The target is dephospho-CoA kinase from unclassified Candidatus Heimdallarchaeota.

Target sequence: MIGLKRGKVQLKQYNPKWEELFKYESRLISSAISNLLVDIQHIGSTAIPNIVAKPIIDIAGAINSLENIDKIIVPLYGIGYTYRGEQGIPGRHLFVKGGEGYRTHHFHIMQKDHYEWKKHILFREYMREHPQEAKQYSELKQKLFIKYGNDREKYTDSKSDFIENIIEKAKQKYQSYSL

Starting minibinder sequence: EDEDDDDDDDEKDNRAQLKNLLRQLKFYRRLLKKNAGNPEEAPLLMIMYLRVKKEAARKEKKVKKEQ

In silico complex, binder last:
Amino acid sequence: MIGLKRGKVQLKQYNPKWEELFKYESRLISSAISNLLVDIQHIGSTAIPNIVAKPIIDIAGAINSLENIDKIIVPLYGIGYTYRGEQGIPGRHLFVKGGEGYRTHHFHIMQKDHYEWKKHILFREYMREHPQEAKQYSELKQKLFIKYGNDREKYTDSKSDFIENIIEKAKQKYQSYSL
Amino acid sequence: EDEDDDDDDDEKDNRAQLKNLLRQLKFYRRLLKKNAGNPEEAPLLMIMYLRVKKEAARKEKKVKKEQ
Repeated sequence: MIGLKRGKVQLKQYNPKWEELFKYESRLISSAISNLLVDIQHIGSTAIPNIVAKPIIDIAGAINSLENIDKIIVPLYGIGYTYRGEQGIPGRHLFVKGGEGYRTHHFHIMQKDHYEWKKHILFREYMREHPQEAKQYSELKQKLFIKYGNDREKYTDSKSDFIENIIEKAKQKYQSYSL
Repeated sequence: EDEDDDDDDDEKDNRAQLKNLLRQLKFYRRLLKKNAGNPEEAPLLMIMYLRVKKEAARKEKKVKKEQ
């Protein structure tokens, strides 16, 4: 099942149905804006087998030009997405779905050459191929939430080091591959 | 760098969220002007604009209380 009430933190065990929910949602998004999309990917923790995740499907979409952001607002609203702006990441536009007080999907749209696109793909591919490190990340998230739930800076800093290390390993492993 | 995006809506400070909302209002004003004669899109854009305007007003009150 997917969906999380806003203001609530909950981690769920991996559910293989999350990939099916992504595929269904990607068809809806593609039907609404296919003439503007270059690529669409399941990202984030729900795209990595056997790790805990918030029950929210993260999706990344590549758009051919950011000038077309104004053209996708209304079509995405028509399938339930509310535009949230760049949320501090220039060039990455966030859309959210789930109704009042809930989140079921996050849709991140950017150009394919954006660093955030590369990071999401590198992280996902590495974690899919390294189950022990994926398990370490799963355990880290659970521990950091319990230990630092009231200290956002320390929670973020501790998680950031792990994530940066994984991305660096992924870059080294895949440097001869096209993503 | 944060690879997990599920915290940015709930955990950004109020000033950053207000700045983001004000940028969205500016964006919607441009879209409304661009689509003034579009009977299918203009009403939907107005609904979206008014929602963001209300949210920005609430966030502005929270920012003032923090001072």

Every structure and effect on binding described here is a computed prediction, not a measurement.

## Variant 1: E1Y + L45Q

With E1Y + L45Q, the design is expected to be a weaker binder than the start, which remains the current lead. Glu1, at the tip of the binder's N-terminal loop, forms a salt bridge with target Lys119, while Leu45 in its second helix rests against target Val74. The variant cannot be placed reliably, so its contacts are unknown. Losing the charge pair or making a hydrophobic contact polar could each be responsible.

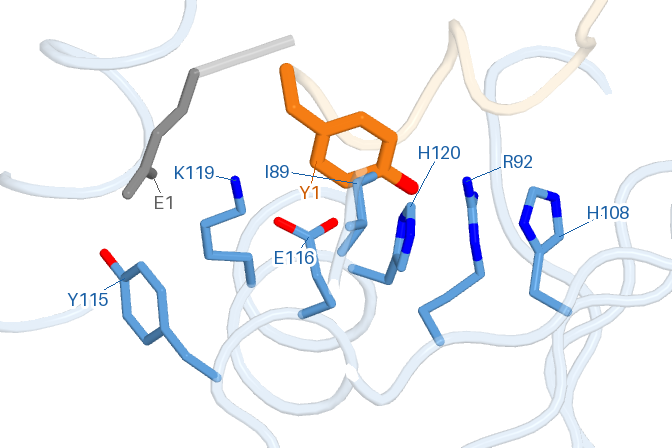
E1Y overlaid on the earlier pose near target Glu116, Lys119 and His120, with the old side chain gray, the new one orange and target residues blue. In every panel, a dashed line is a polar contact in that particular model; only those that persist from model to model count as bonds in the text.

## Variant 2: D4E + M48E

D4E + M48E is far inferior by the score and is dropped. Binder Asp4 only grazes the target, but Met48 in the second helix lies against target Ile73, Val74 and Tyr77. No dependable pose emerges for the variant. The likelier cause is Glu48, since burying a carboxylate against this hydrophobic patch would be costly.

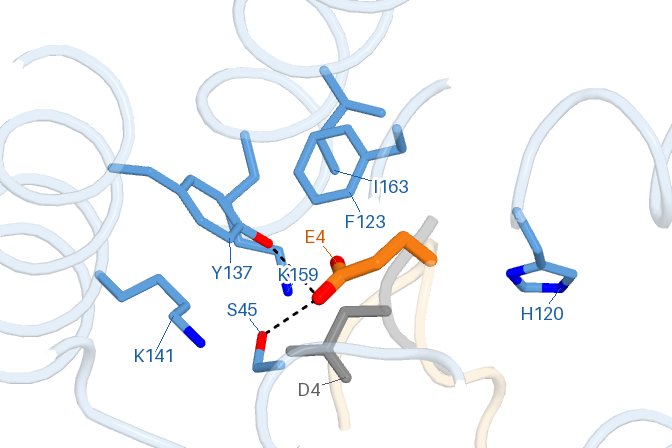
D4E with target residues including Ser45, Tyr137, Lys141 and Lys159.

## Variant 3: K12Y + M48R

Combining K12Y + M48R is expected to give a much weaker binder, and neither mutation is kept. In the current lead, loop residue Lys12 contacts target Gln87; the variant's placement is uncertain. Both charges at binder position 48 now accompany large losses, which suggests a need for a nonpolar side chain, although neither is tested alone.

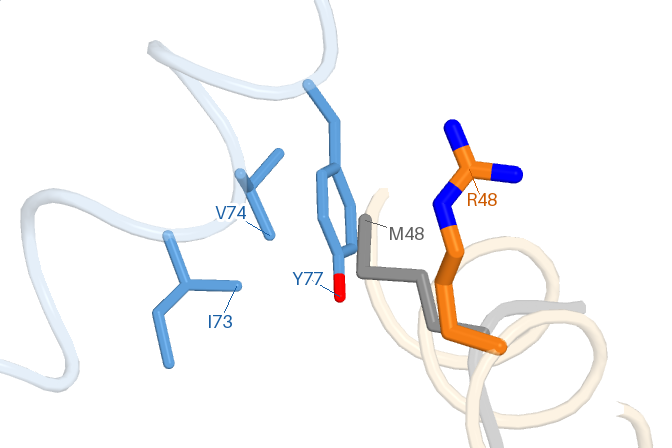
M48R beside target Ile73, Val74 and Tyr77.

## Variant 4: D6Y + K12R

D6Y + K12R leaves the score about level, so the current lead stands. Binder Asp6 has a salt bridge and a backbone hydrogen bond to target Lys54, whereas Tyr6 meets target His108 and bonds through its backbone to His106. Binder Arg12 hydrogen-bonds to the backbone of target Gln87. The pose shifts, and new salt bridges from binder Asp8 and Asp9 to target Arg84 and Arg6, respectively, may offset the lost one.

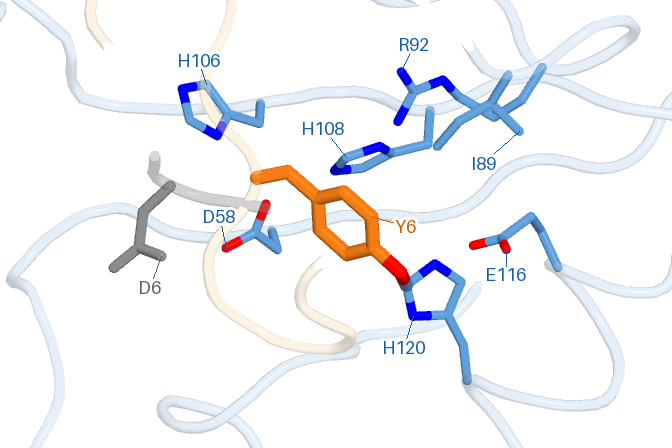
D6Y among target residues including Arg92, His106 and His108.

## Variant 5: N20W

The single mutation N20W is far inferior by the score and is discarded. Asn20, in the binder's first helix, hydrogen-bonds to the backbone of target Arg84 and sits against Gln87. With tryptophan there is no trustworthy pose. The bulky indole probably cannot fit this close to the target strand or reproduce the small amide's bond.

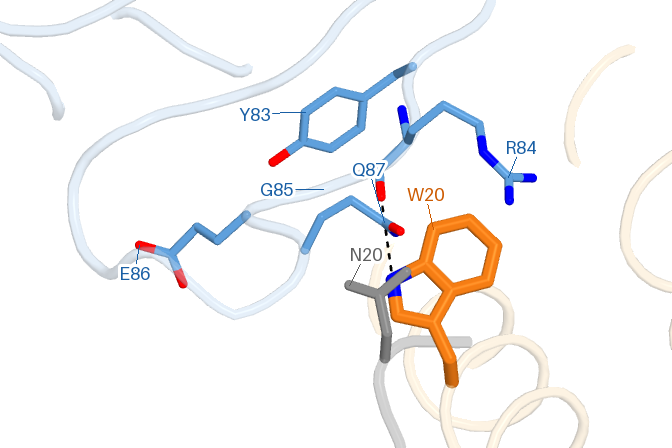
N20W beside the target segment from Tyr83 to Gln87.

## Variant 6: K12M

K12M is expected to make a stronger binder, and this variant becomes the current lead. Binder Lys12 lies against target Gln87, which Met12 only brushes, while binder Leu31 gains a contact with target Ile73. These small changes do not clearly explain the improvement.

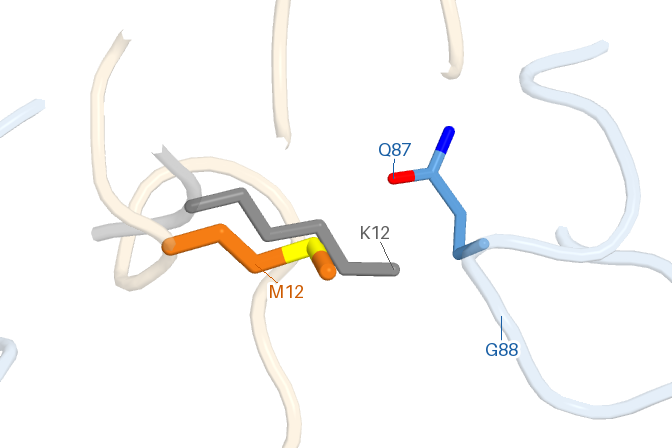
K12M next to target Gln87 and Gly88.

## Variant 7: D2F + E3W

Adding D2F + E3W gives a design that is superior by the score, and both mutations are carried forward. Binder Asp2 has no consistent partner, and Glu3 sits near the like charge of target Glu116. Afterward, Phe2 contacts Glu116, while Trp3 lies against target Arg92, Leu94, His106 and His108 and makes a backbone hydrogen bond to Glu116. Binder Asp6 gains a hydrogen bond to target Tyr155, and binder Asp7 loses its salt bridge to Arg92. Relieved repulsion and added aromatic packing plausibly outweigh that loss.

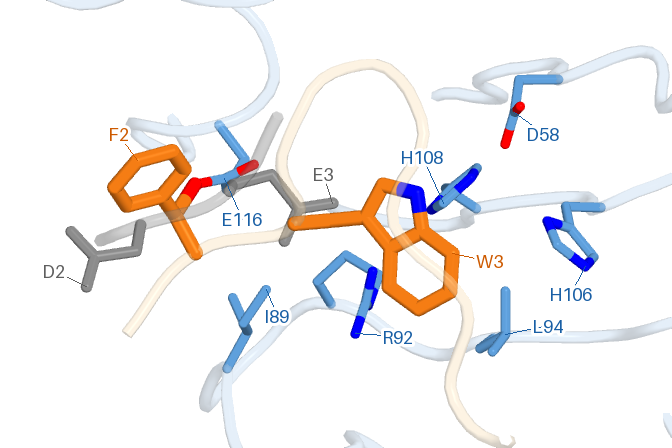
D2F + E3W with target residues including Arg92, Leu94, His106, His108 and Glu116.

## Variant 8: W3D

W3D is expected to be a weaker binder, so the tryptophan stays. Binder Asp3 trades the indole's contacts for a salt bridge with target Lys159. Nearby, binder Asp6 loses its links to target Lys159 and Tyr155, although binder Phe2 and Asp4 gain contacts with target Phe123. This mutation isolates position 3 and suggests that aromatic packing is worth more there than a charge pair.

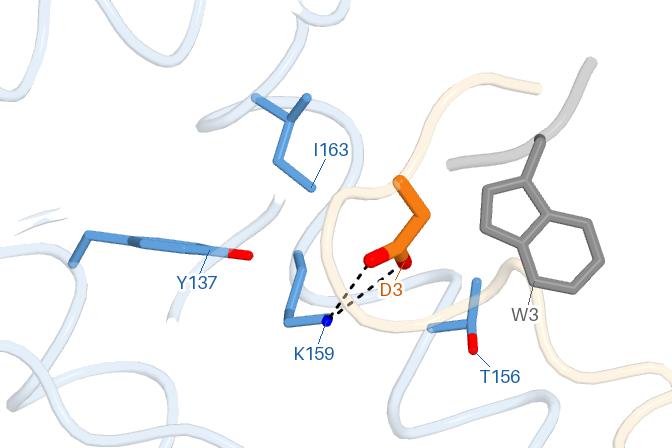
W3D, with the old binder overlaid on the new pose, near target Tyr137, Thr156, Lys159 and Ile163.

## Variant 9: D5V + Q24M

D5V + Q24M is superior by the score and takes over as the current lead. Binder Asp5 hydrogen-bonds to target Ser45 and pairs with Lys141, whereas Val5 makes only glancing contact. In the binder's first helix, Gln24 bonds to the backbone of target Arg84; Met24 instead lies along Tyr83, Arg84 and Gly85. Binder Asn20 gains hydrogen bonds to the backbone of target Arg84, Glu86 and Gln87, while binder Trp3 and Asp6 lose some contacts. Better seating of the helix is a reasonable explanation, but neither mutation can be credited alone.

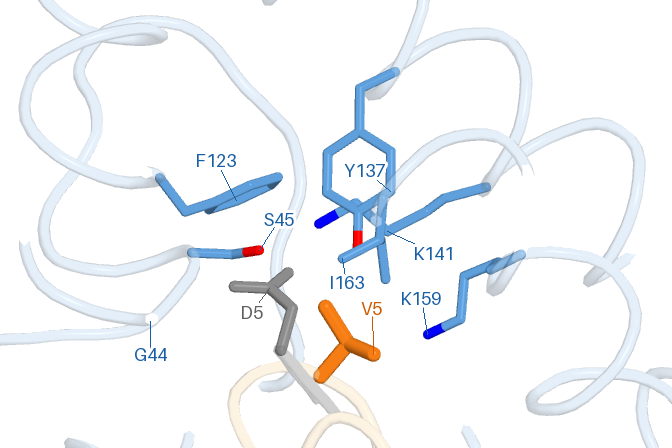
D5V near target residues including Gly44, Ser45, Tyr137 and Lys141.

## Variant 10: D9E + K34R

Predicted binding is essentially unchanged by D9E + K34R, which is not kept. Binder Glu9 retains the aspartate's salt bridges to target Arg84 and Arg103 and adds one to Arg6. Binder Arg34 pairs with target Asp70 just as the lysine does. Charge seems to matter more than side-chain length at these positions.

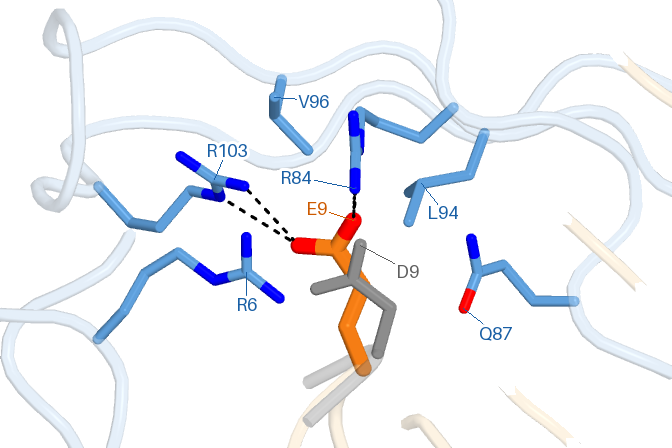
D9E among target residues including Arg6, Arg84, Leu94 and Arg103.

## Variant 11: D4E

On its own, D4E scores about the same as the current lead and is set aside. Binder Asp4 skims target Tyr137 and Ile163, while Glu4 packs against Ile163 and forms a salt bridge with target Lys159, to no evident benefit. This points to M48E as the main problem in variant 2, though the surrounding design has since changed.

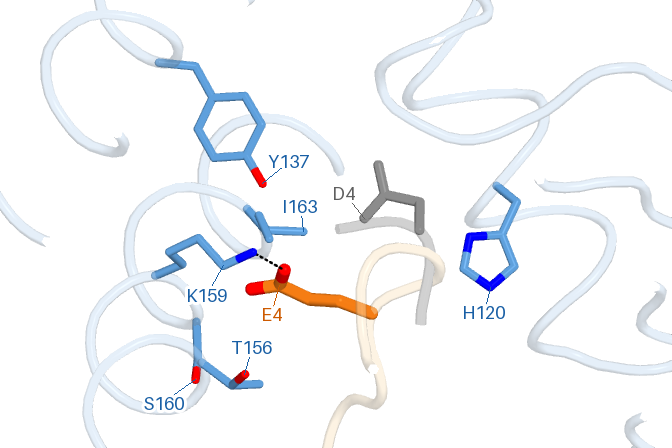
D4E, with the old binder overlaid on the new pose, near target Tyr137, Lys159 and Ile163.

## Variant 12: F2Q

F2Q is neither superior nor inferior by the score, and Phe2 stays in the binder. Its ring contacts target Lys119, His120, Ile163 and Ile167, whereas Gln2 hardly reaches the target. New hydrogen bonds from binder Trp3 and Asp6 to the backbone of target Gln87 and Ser45 may compensate. Together with W3D, this suggests that Trp3 is the more important of the two aromatics.

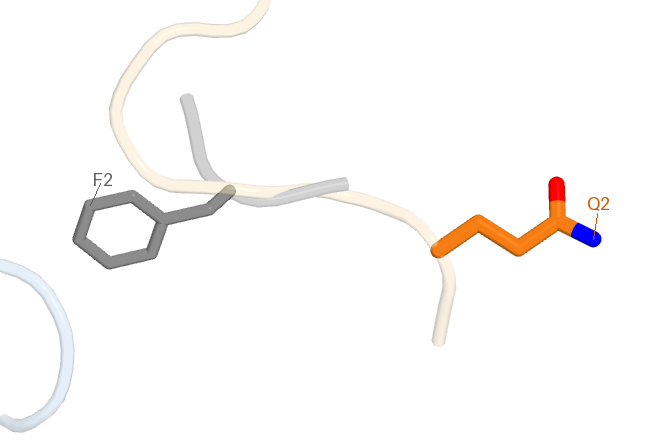
F2Q, with the old binder overlaid on the new pose and no target residue near enough to draw.

## Variant 13: D4F + D7N

D4F + D7N is expected to bind about as well as the current lead and is not adopted. Binder Asp4 and Asp7 make little or no contact. Phe4 settles against target Lys119, His120, Phe123, Ile163 and Ile167, and binder Asn7 touches target Thr156. Binder Phe2 already covers most of that surface in the current lead, so the new ring may simply take over existing packing.

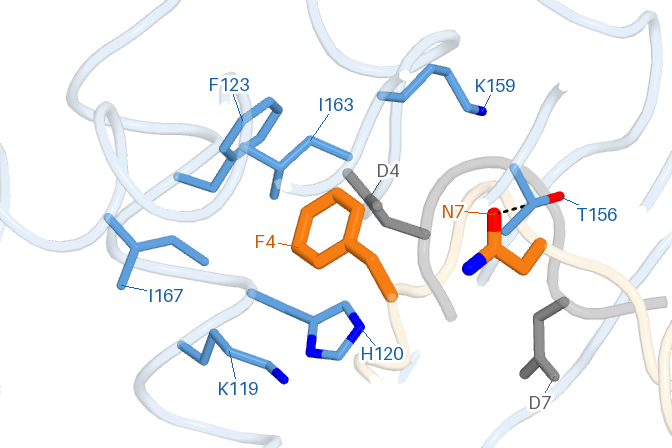
D4F + D7N, with the old binder overlaid on the new pose, near target His120, Phe123, Thr156 and Ile163.

## Variant 14: D6N + D7E

The score holds roughly steady with D6N + D7E, leaving the current lead in place. Binder Asn6 gives up the aspartate's salt bridge to target Lys159, and Glu7, at a previously unengaged binder position, only grazes target Lys54. The lost bridge appears dispensable.

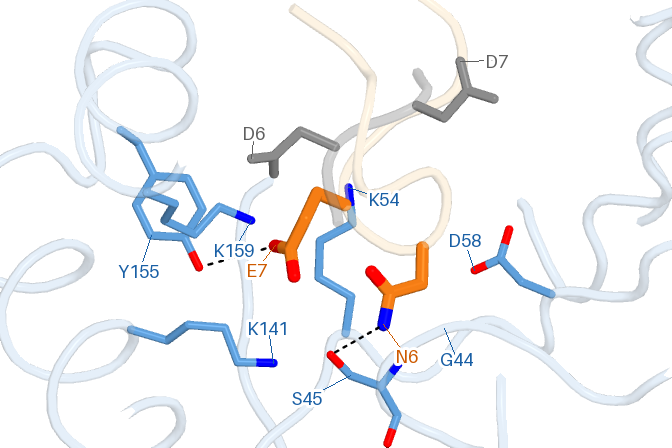
D6N + D7E, with the old binder overlaid on the new pose, near target Lys54, Tyr155 and Lys159.

## Variant 15: V5L

V5L makes no clear difference to predicted binding and is not retained. Where binder Val5 brushes target Ser45 and Tyr137, the longer Leu5 reaches target Ile43, Gly44, Asp58, His108 and His120. The added contacts do not explain the flat result, though covering charged Asp58 with a hydrocarbon could carry a cost.

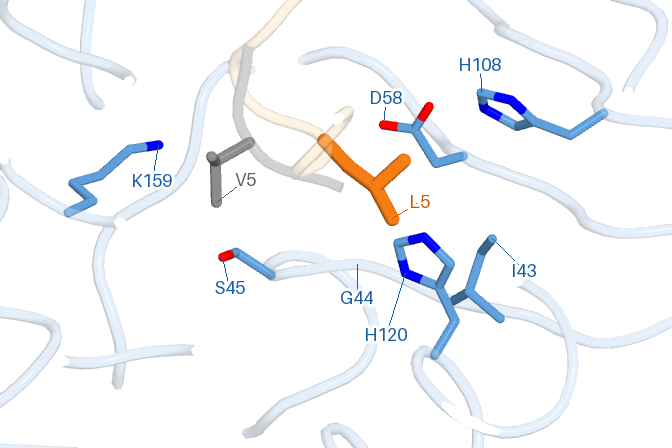
V5L among target residues including Ile43, Gly44, Asp58, His108 and His120.

## Variant 16: D7R + F27I

D7R + F27I is on a par with the current lead by the score and does not replace it. Binder Phe27 spans target Ile69, Asp70, Ile73 and Tyr83, of which the smaller Ile27 keeps only Tyr83. Binder Arg7, unlike the unengaged aspartate, touches target Thr156 and pairs with Asp157, and binder Arg30 gains a salt bridge to target Asp70. These gains may mask a loss of packing.

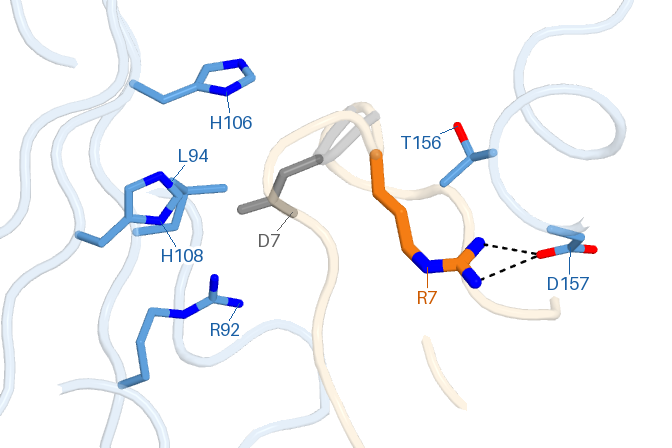
D7R with target residues including Arg92, Thr156 and Asp157.

## The final design

The best design is variant 9, which carries D2F + E3W + D5V + K12M + Q24M. It is expected to be a much stronger binder than the start, and its interface is predicted with confidence.

Final sequence: EFWDVDDDDDEMDNRAQLKNLLRMLKFYRRLLKKNAGNPEEAPLLMIMYLRVKKEAARKEKKVKKEQ

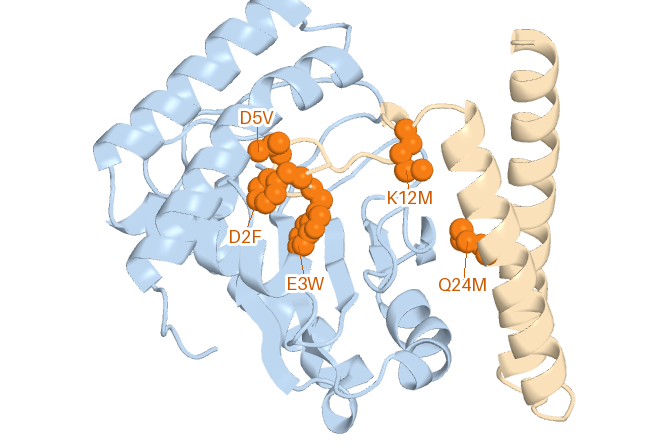
The final complex, with the target pale blue, the binder pale orange and side chains that differ from the start as orange spheres.

## What the target wants

The predictions favor nonpolar helix residues over target Ile69, Ile73, Val74 and Tyr77, supplied here by binder Phe27, Leu45 and Met48. Along target Tyr83 to Gln87, they favor a small hydrogen-bonding asparagine at binder position 20. Methionine at position 24 also suits this stretch, though it is tested only together with D5V.

In the binder's loop, Trp3 and Met12 have the clearest individual support. In the final model, Trp3 lies among target Ile43, Ile89, His108, Met110, Glu116 and His120, and Met12 rests on target Gln87. Complementary charges complete the interface: acids at binder positions 9, 10 and 55 face target arginines, and a base at position 34 faces target Asp70, although no variant removes these charges.

The changes to avoid are a charge at binder position 48, bulk at 20, an acid at 3, and the pair E1Y + L45Q. Binder positions 2 and 4 to 7 appear tolerant, and adding contacts there does not by itself improve predicted binding.